Shaping a minibinder for a DUF3168 protein from Tenacibaculum soleae

The site on this DUF3168 domain-containing protein from Tenacibaculum soleae poses a problem of mixed chemistry. A helix and a neighbouring strand present aliphatic and aromatic side chains among acidic, basic and polar ones, so a binder must cover the hydrophobic surface without stranding the charges. All structures here are predicted, and every binding outcome is computed from their interfaces rather than measured.

Target sequence: MFTEFSTQVNTDLRSVTNLTALLSKGVDGVRPLMAEAEDGDNLVVYRVKNNGLATKDYAQEWQLVVTCWATTYNTAVQIADAVIIGLLEYRKYRFVGGEPQFNEQGQIYTELIFNILK

Starting binder: DDEDELDDDTARALMRYMARRRRRFLEEGADGDDDDGRAAREAFLALVRRIWRRASDKYRDSLYEFIEEVSQ

The 72-residue binder meets the site mainly through its first two helices and its N-terminal loop. Each mutant is made from, and compared with, the best design so far, called the template. Mutations always refer to binder residues.

1. Tyr17→Glu/Asp31→Ala/Ala43→Ser is expected to hurt badly, and the mutant cannot be placed reliably on the target. In the template, Tyr17 of helix 1 lies against the target's Ile84, Phe95 and Gly98 and hydrogen-bonds to Asp81. Glutamate would remove the ring and bring acid near acid, making it the likeliest culprit. Asp31, grazing target Asn74, and Ala43, against target Gln78, could also contribute.

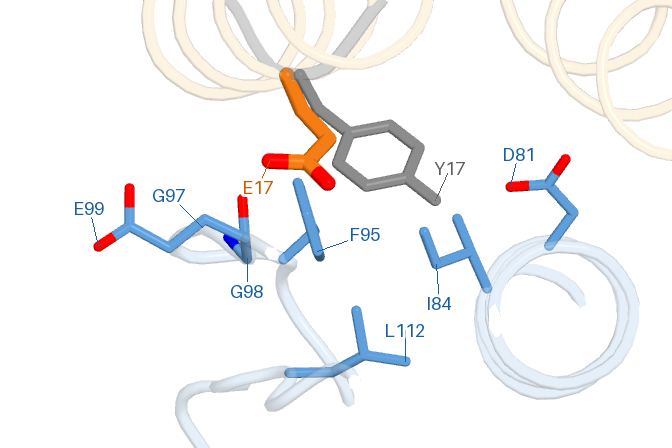
Tyr17→Glu laid onto the template's pose near Asp81, Ile84 and Phe95, with the old side chain gray, the new one orange and target residues blue. In every panel, a dashed line is a polar contact in that particular model; the text follows the consensus of the predictions, so the two can differ.

2. With Asp34→Thr/Arg50→Val/Ile51→Val, predicted affinity increases, and this mutant becomes the template. Position 50 in helix 2 trades a salt bridge to target Glu89 for nonpolar contact with Ile85, although binder Leu47 loses touch with Ile84. Covering Ile85 may be worth more than an exposed ion pair. Positions 34 and 51 make no persistent target contact, but their share cannot be separated.

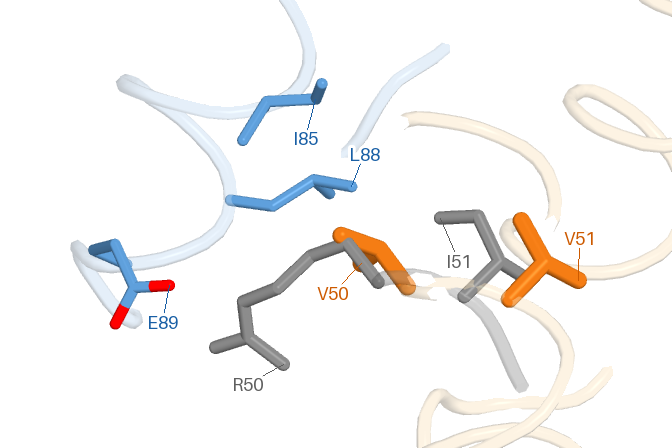
Arg50→Val and Ile51→Val beside target Ile85, Leu88 and Glu89.

3. The predicted effect of Asp1→Asn/Leu6→Tyr/Leu47→Val is negative. Position 1 stays free, and Tyr6 makes fuller contact with target Leu88. Val47, however, sits against the target's Asp81 instead of Ile85, while the binder's Tyr17 loses Gly98 and its Phe44 loses a backbone hydrogen bond to Asp81. The shorter side chain at 47 probably seats helix 2 less well.

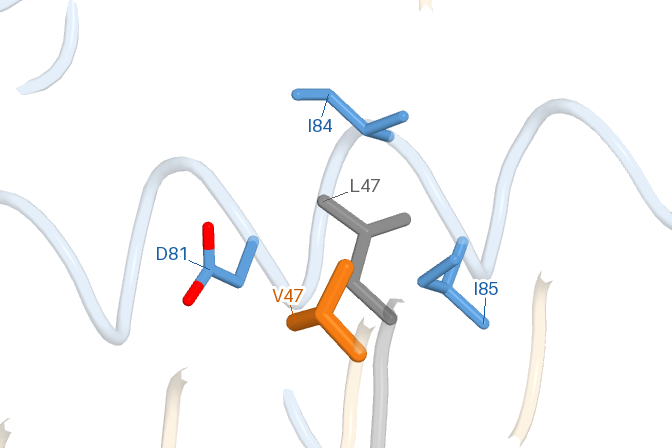
Leu47→Val with target Asp81, Ile84 and Ile85.

4. Leu6→Met/Ala13→Val is expected to hurt. Methionine only brushes target Leu88, as leucine did, and Val13 keeps alanine's contacts with target Phe95 and Val96. Binder Arg24 even gains contact with Pro100. The contacts do not explain the decline, though a β-branched residue may suit helix 1 less well than alanine.

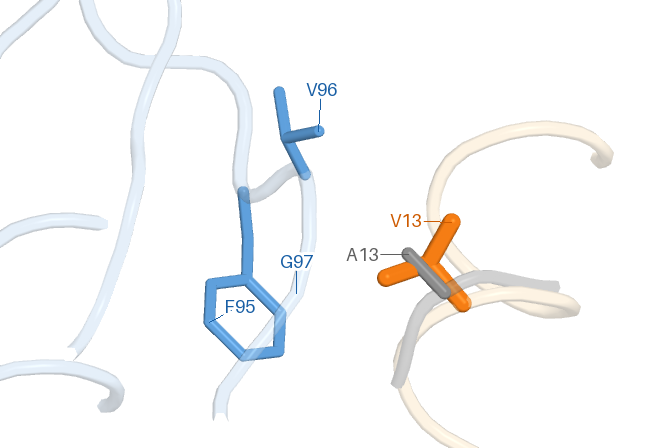
Ala13→Val facing target Phe95, Val96 and Gly97.

5. Predicted affinity decreases sharply with Asp7→Ile/Ala13→Phe/Leu14→Trp, and no dependable bound arrangement emerges. Isoleucine cannot keep Asp7's salt bridge to target Arg94. Ala13 and Leu14 already rest on the target's Phe95, with Leu14 also reaching Leu88, so two large rings plausibly overfill this space.

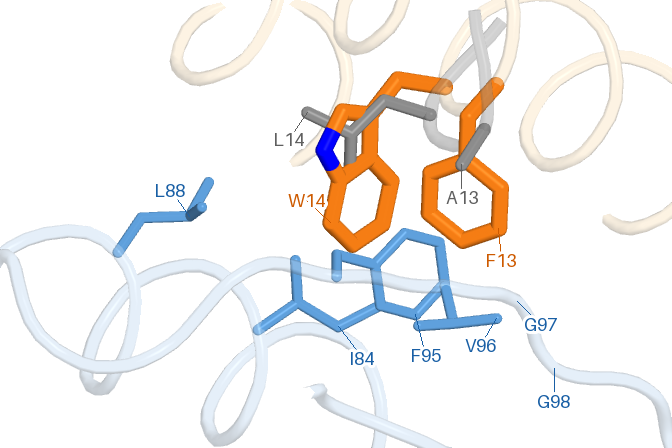
Leu14→Trp and Ala13→Phe laid onto the template's pose near target Leu88, Phe95 and Val96.

6. Arg24→Ser/Gly37→Leu leaves predicted affinity essentially unchanged, and the template stays. Ser24 keeps the contact with target Tyr73 and adds a hydrogen bond to it, Leu37 merely skims Asn74 as glycine did, and binder Leu47 regains Ile84. A long cationic side chain appears dispensable at 24.

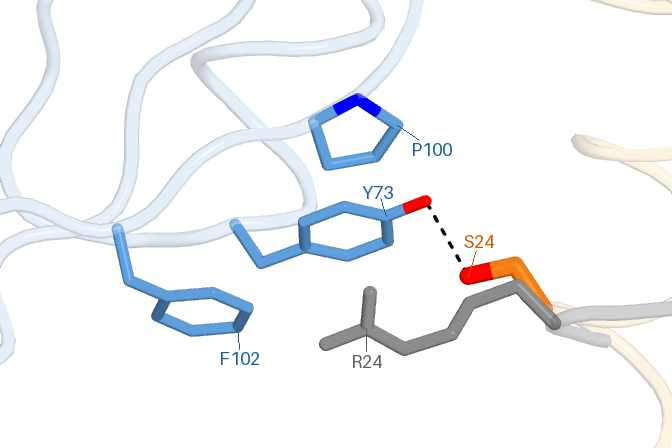
Arg24→Ser with target Tyr73, Pro100 and Phe102.

7. For Asp4→Pro/Arg24→Leu/Ala40→Asp, the predicted effect is negative. Leu24 reaches target Pro100 as well as Tyr73, but Pro4 touches Arg91 without the former salt bridge, and Asp40 only grazes the Asn74 that alanine sat against. The binder's Asp36 loses Thr72 and Asn74, Phe44 loses its backbone bond to Asp81, and Glu3 approaches the like-charged Glu89. Both the lost ion pair and a disturbed helix 2 could be responsible.

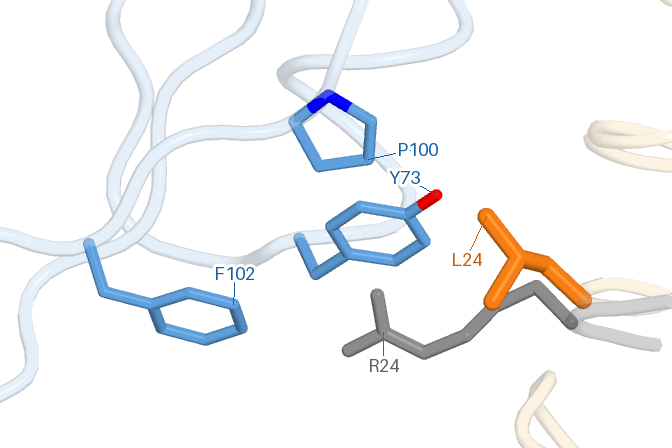
Arg24→Leu next to target Tyr73, Pro100 and Phe102.

8. Asp1→Trp/Leu6→Val/Leu47→Arg is expected to hurt severely, leaving no credible model of the complex. Asp1 had no lasting target contact and Leu6 only a marginal one, whereas Leu47 lay against target Ile85. A long, charged side chain on that hydrophobic surface is the most plausible cause.

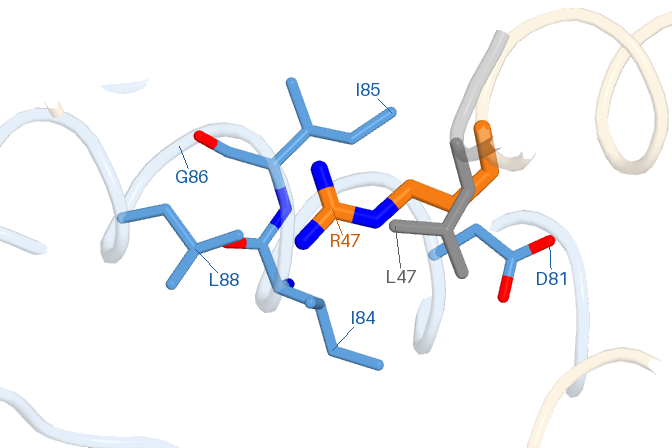
Leu47→Arg laid onto the template's pose near target Asp81, Ile84, Ile85 and Leu88.

9. Leu6→Phe/Thr10→Glu is expected to help, and both mutations enter the template. Phe6, in the N-terminal loop, turns a glancing contact with target Leu88 into proper packing. Where threonine hardly reached the target, Glu10 lies along Arg94 and Phe95 and hydrogen-bonds to the Phe95 backbone. Binder Leu47 recovers Ile84, while Arg20 loses packing with Glu99. Either mutation may matter, but Tyr6 also reached Leu88 in mutant 3, so a ring here is no guarantee.

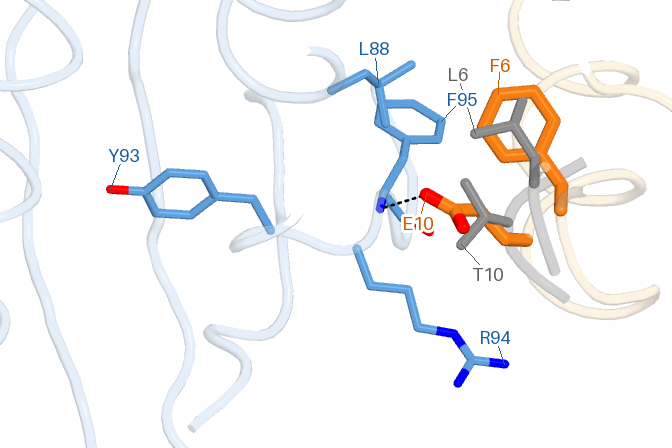
Thr10→Glu and Leu6→Phe with target Leu88, Tyr93, Arg94 and Phe95.

10. The predicted effect of Asp2→Pro/Arg22→Ala/Ala46→Arg is positive, making this the new template. Positions 2 and 22 stay clear of the target, and Arg46 only skims Ile85, as alanine did. Direct contacts offer no explanation; an effect on the binder's own conformation is possible.

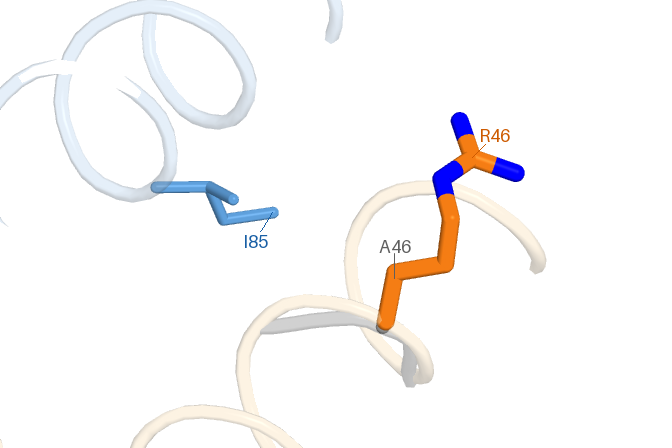
Ala46→Arg near target Ile85.

11. Asp7→Pro/Lys58→Arg/Ser62→Gly makes little difference to predicted affinity and is not kept. Pro7 replaces the salt bridge to target Arg94 with simple packing, and the two helix 3 positions remain off the interface. That salt bridge seems expendable here, perhaps because binder Glu10 now also lies beside Arg94.

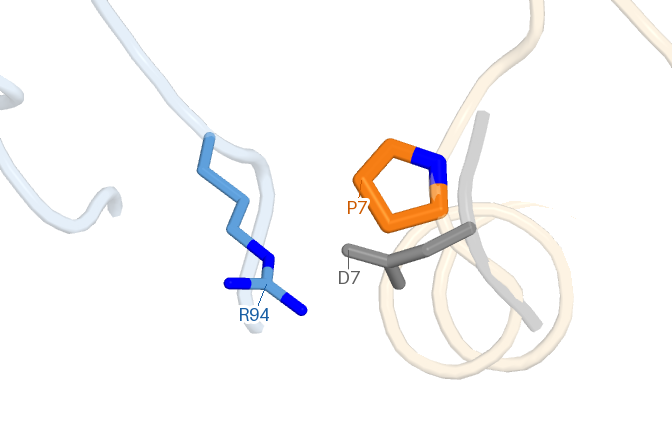
Asp7→Pro beside target Arg94.

12. Predicted affinity holds level with Asp9→Glu/Glu28→Gln/Ser56→Ala, so the template stands. The longer Glu9 forms a salt bridge with target Arg94, and Gln28 turns a faint contact with Asn74 into a hydrogen bond. Position 56 makes no contact. Such peripheral polar bonds may barely repay the cost of displacing water.

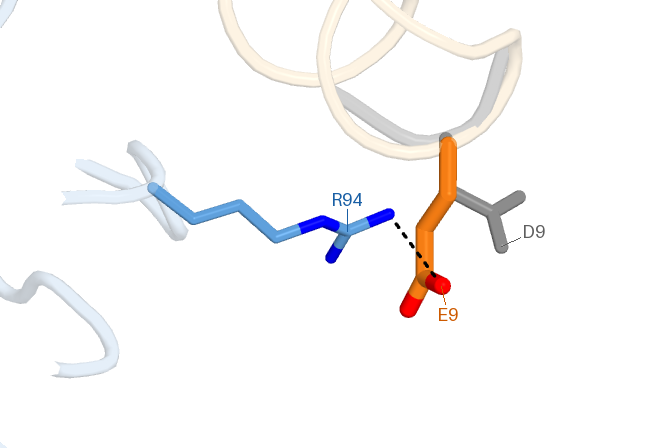
Asp9→Glu with target Arg94.

13. Glu3→Asp/Glu28→Gln/Phe66→Leu is likewise predicted to be neutral and is set aside. Positions 3 and 66 do not engage the target before or after. Gln28 again hydrogen-bonds to target Asn74, and again no net benefit appears.

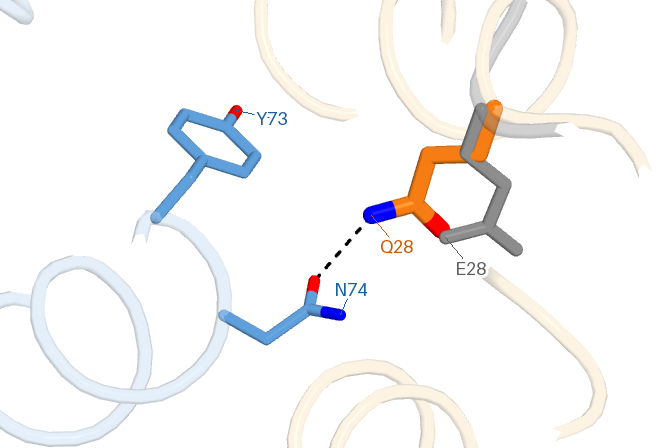
Glu28→Gln near target Tyr73 and Asn74.

14. With Leu14→Ile/Arg24→Val/Arg46→Met, predicted affinity decreases. Val24 retains target Tyr73 and Met46 improves contact with Ile85, but Ile14 holds only Phe95, letting go of Leu88. Together with mutant 5, this suggests that leucine's particular shape suits the gap between those two residues, though the other mutations may contribute.

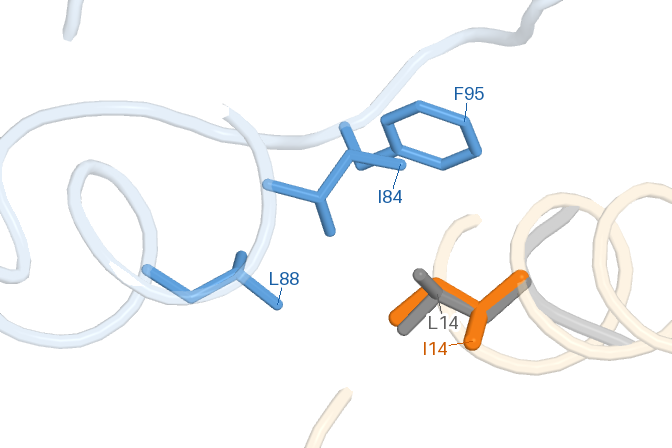
Leu14→Ile among target Ile84, Leu88 and Phe95.

15. Phe6→Thr/Arg20→Phe/Leu47→Ile has a strongly negative predicted effect. Thr6 leaves target Leu88, Phe20 swaps a hydrogen bond to the Gly98 backbone for contact with Glu99 and Pro100, and Ile47 keeps Ile85 but exchanges Ile84 for Asp81. Despite some new packing elsewhere, the binder's Asp4 loses Arg91, Tyr17 loses Gly98 and Asp36 loses Thr72. The damage looks spread across the interface.

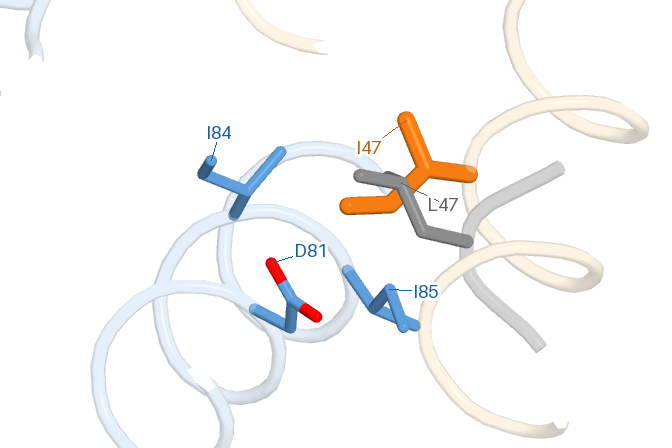
Leu47→Ile with target Asp81, Ile84 and Ile85.

16. Phe6→Met/Gly37→Glu/Leu47→Ser is expected to hurt considerably. Met6 scarcely reaches target Leu88, Glu37 makes no lasting contact, and Ser47 abandons Ile84 and Ile85 to hydrogen-bond with Asp81. The binder's Tyr17 loses its own bond to Asp81, Leu14 loses Leu88 and Asp36 loses Thr72. New contacts with target Tyr73 and Leu112 apparently cannot compensate for the thinner hydrophobic core.

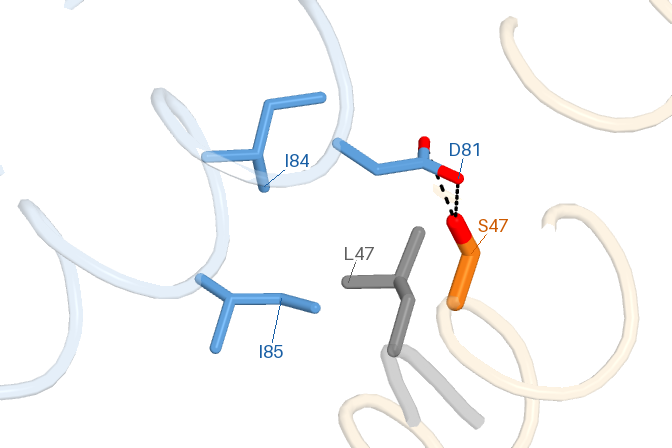
Leu47→Ser beside target Asp81, Ile84 and Ile85.

The best design is mutant 10, which also carries the mutations of mutants 2 and 9. Its interface is modelled with confidence, and its predicted binding is far better than that of the starting binder.

Final binder: DPEDEFDDDEARALMRYMARRARRFLEEGADGDTDDGRAAREAFLRLVRVVWRRASDKYRDSLYEFIEEVSQ

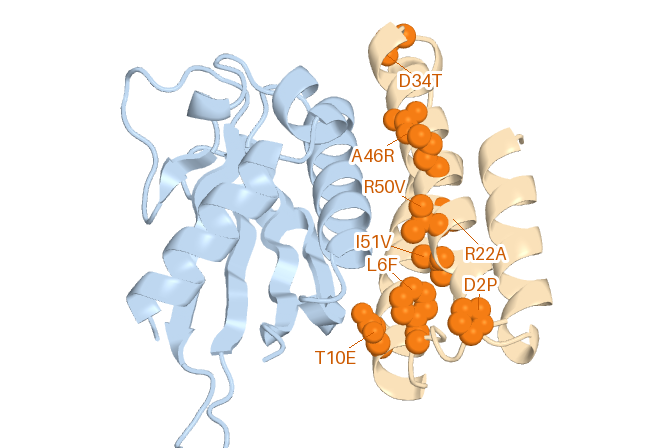
The final complex, with the target pale blue, the binder pale orange and side chains that differ from the start as orange spheres.

The predictions favor close-fitting cover of the target's Ile84, Ile85, Leu88 and Phe95, although no mutation was tested alone. On the binder, that means a small Ala13, leucines at 14 and 47, and Tyr17, whose ring covers nonpolar surface while its hydroxyl can serve Asp81. Phe6 against Leu88 and Val50 against Ile85 extend this core.

Around it, the models favor complementary polar side chains. Binder Glu10 and Arg20 bond to the target's strand backbone, and Asp36 to Thr72, Thr75 and Gln78. Asp4 pairs with target Arg91, Arg21 with Asp81, and Arg53 with Glu89. Positions 7 and 24 tolerate some change, and extra polar bonds from 9 and 28 bring no predicted gain. The changes to avoid are charge at 17 or 47, extra bulk at 13 or 14, β-branching at 13, 14 or 47, and a small polar residue at 47.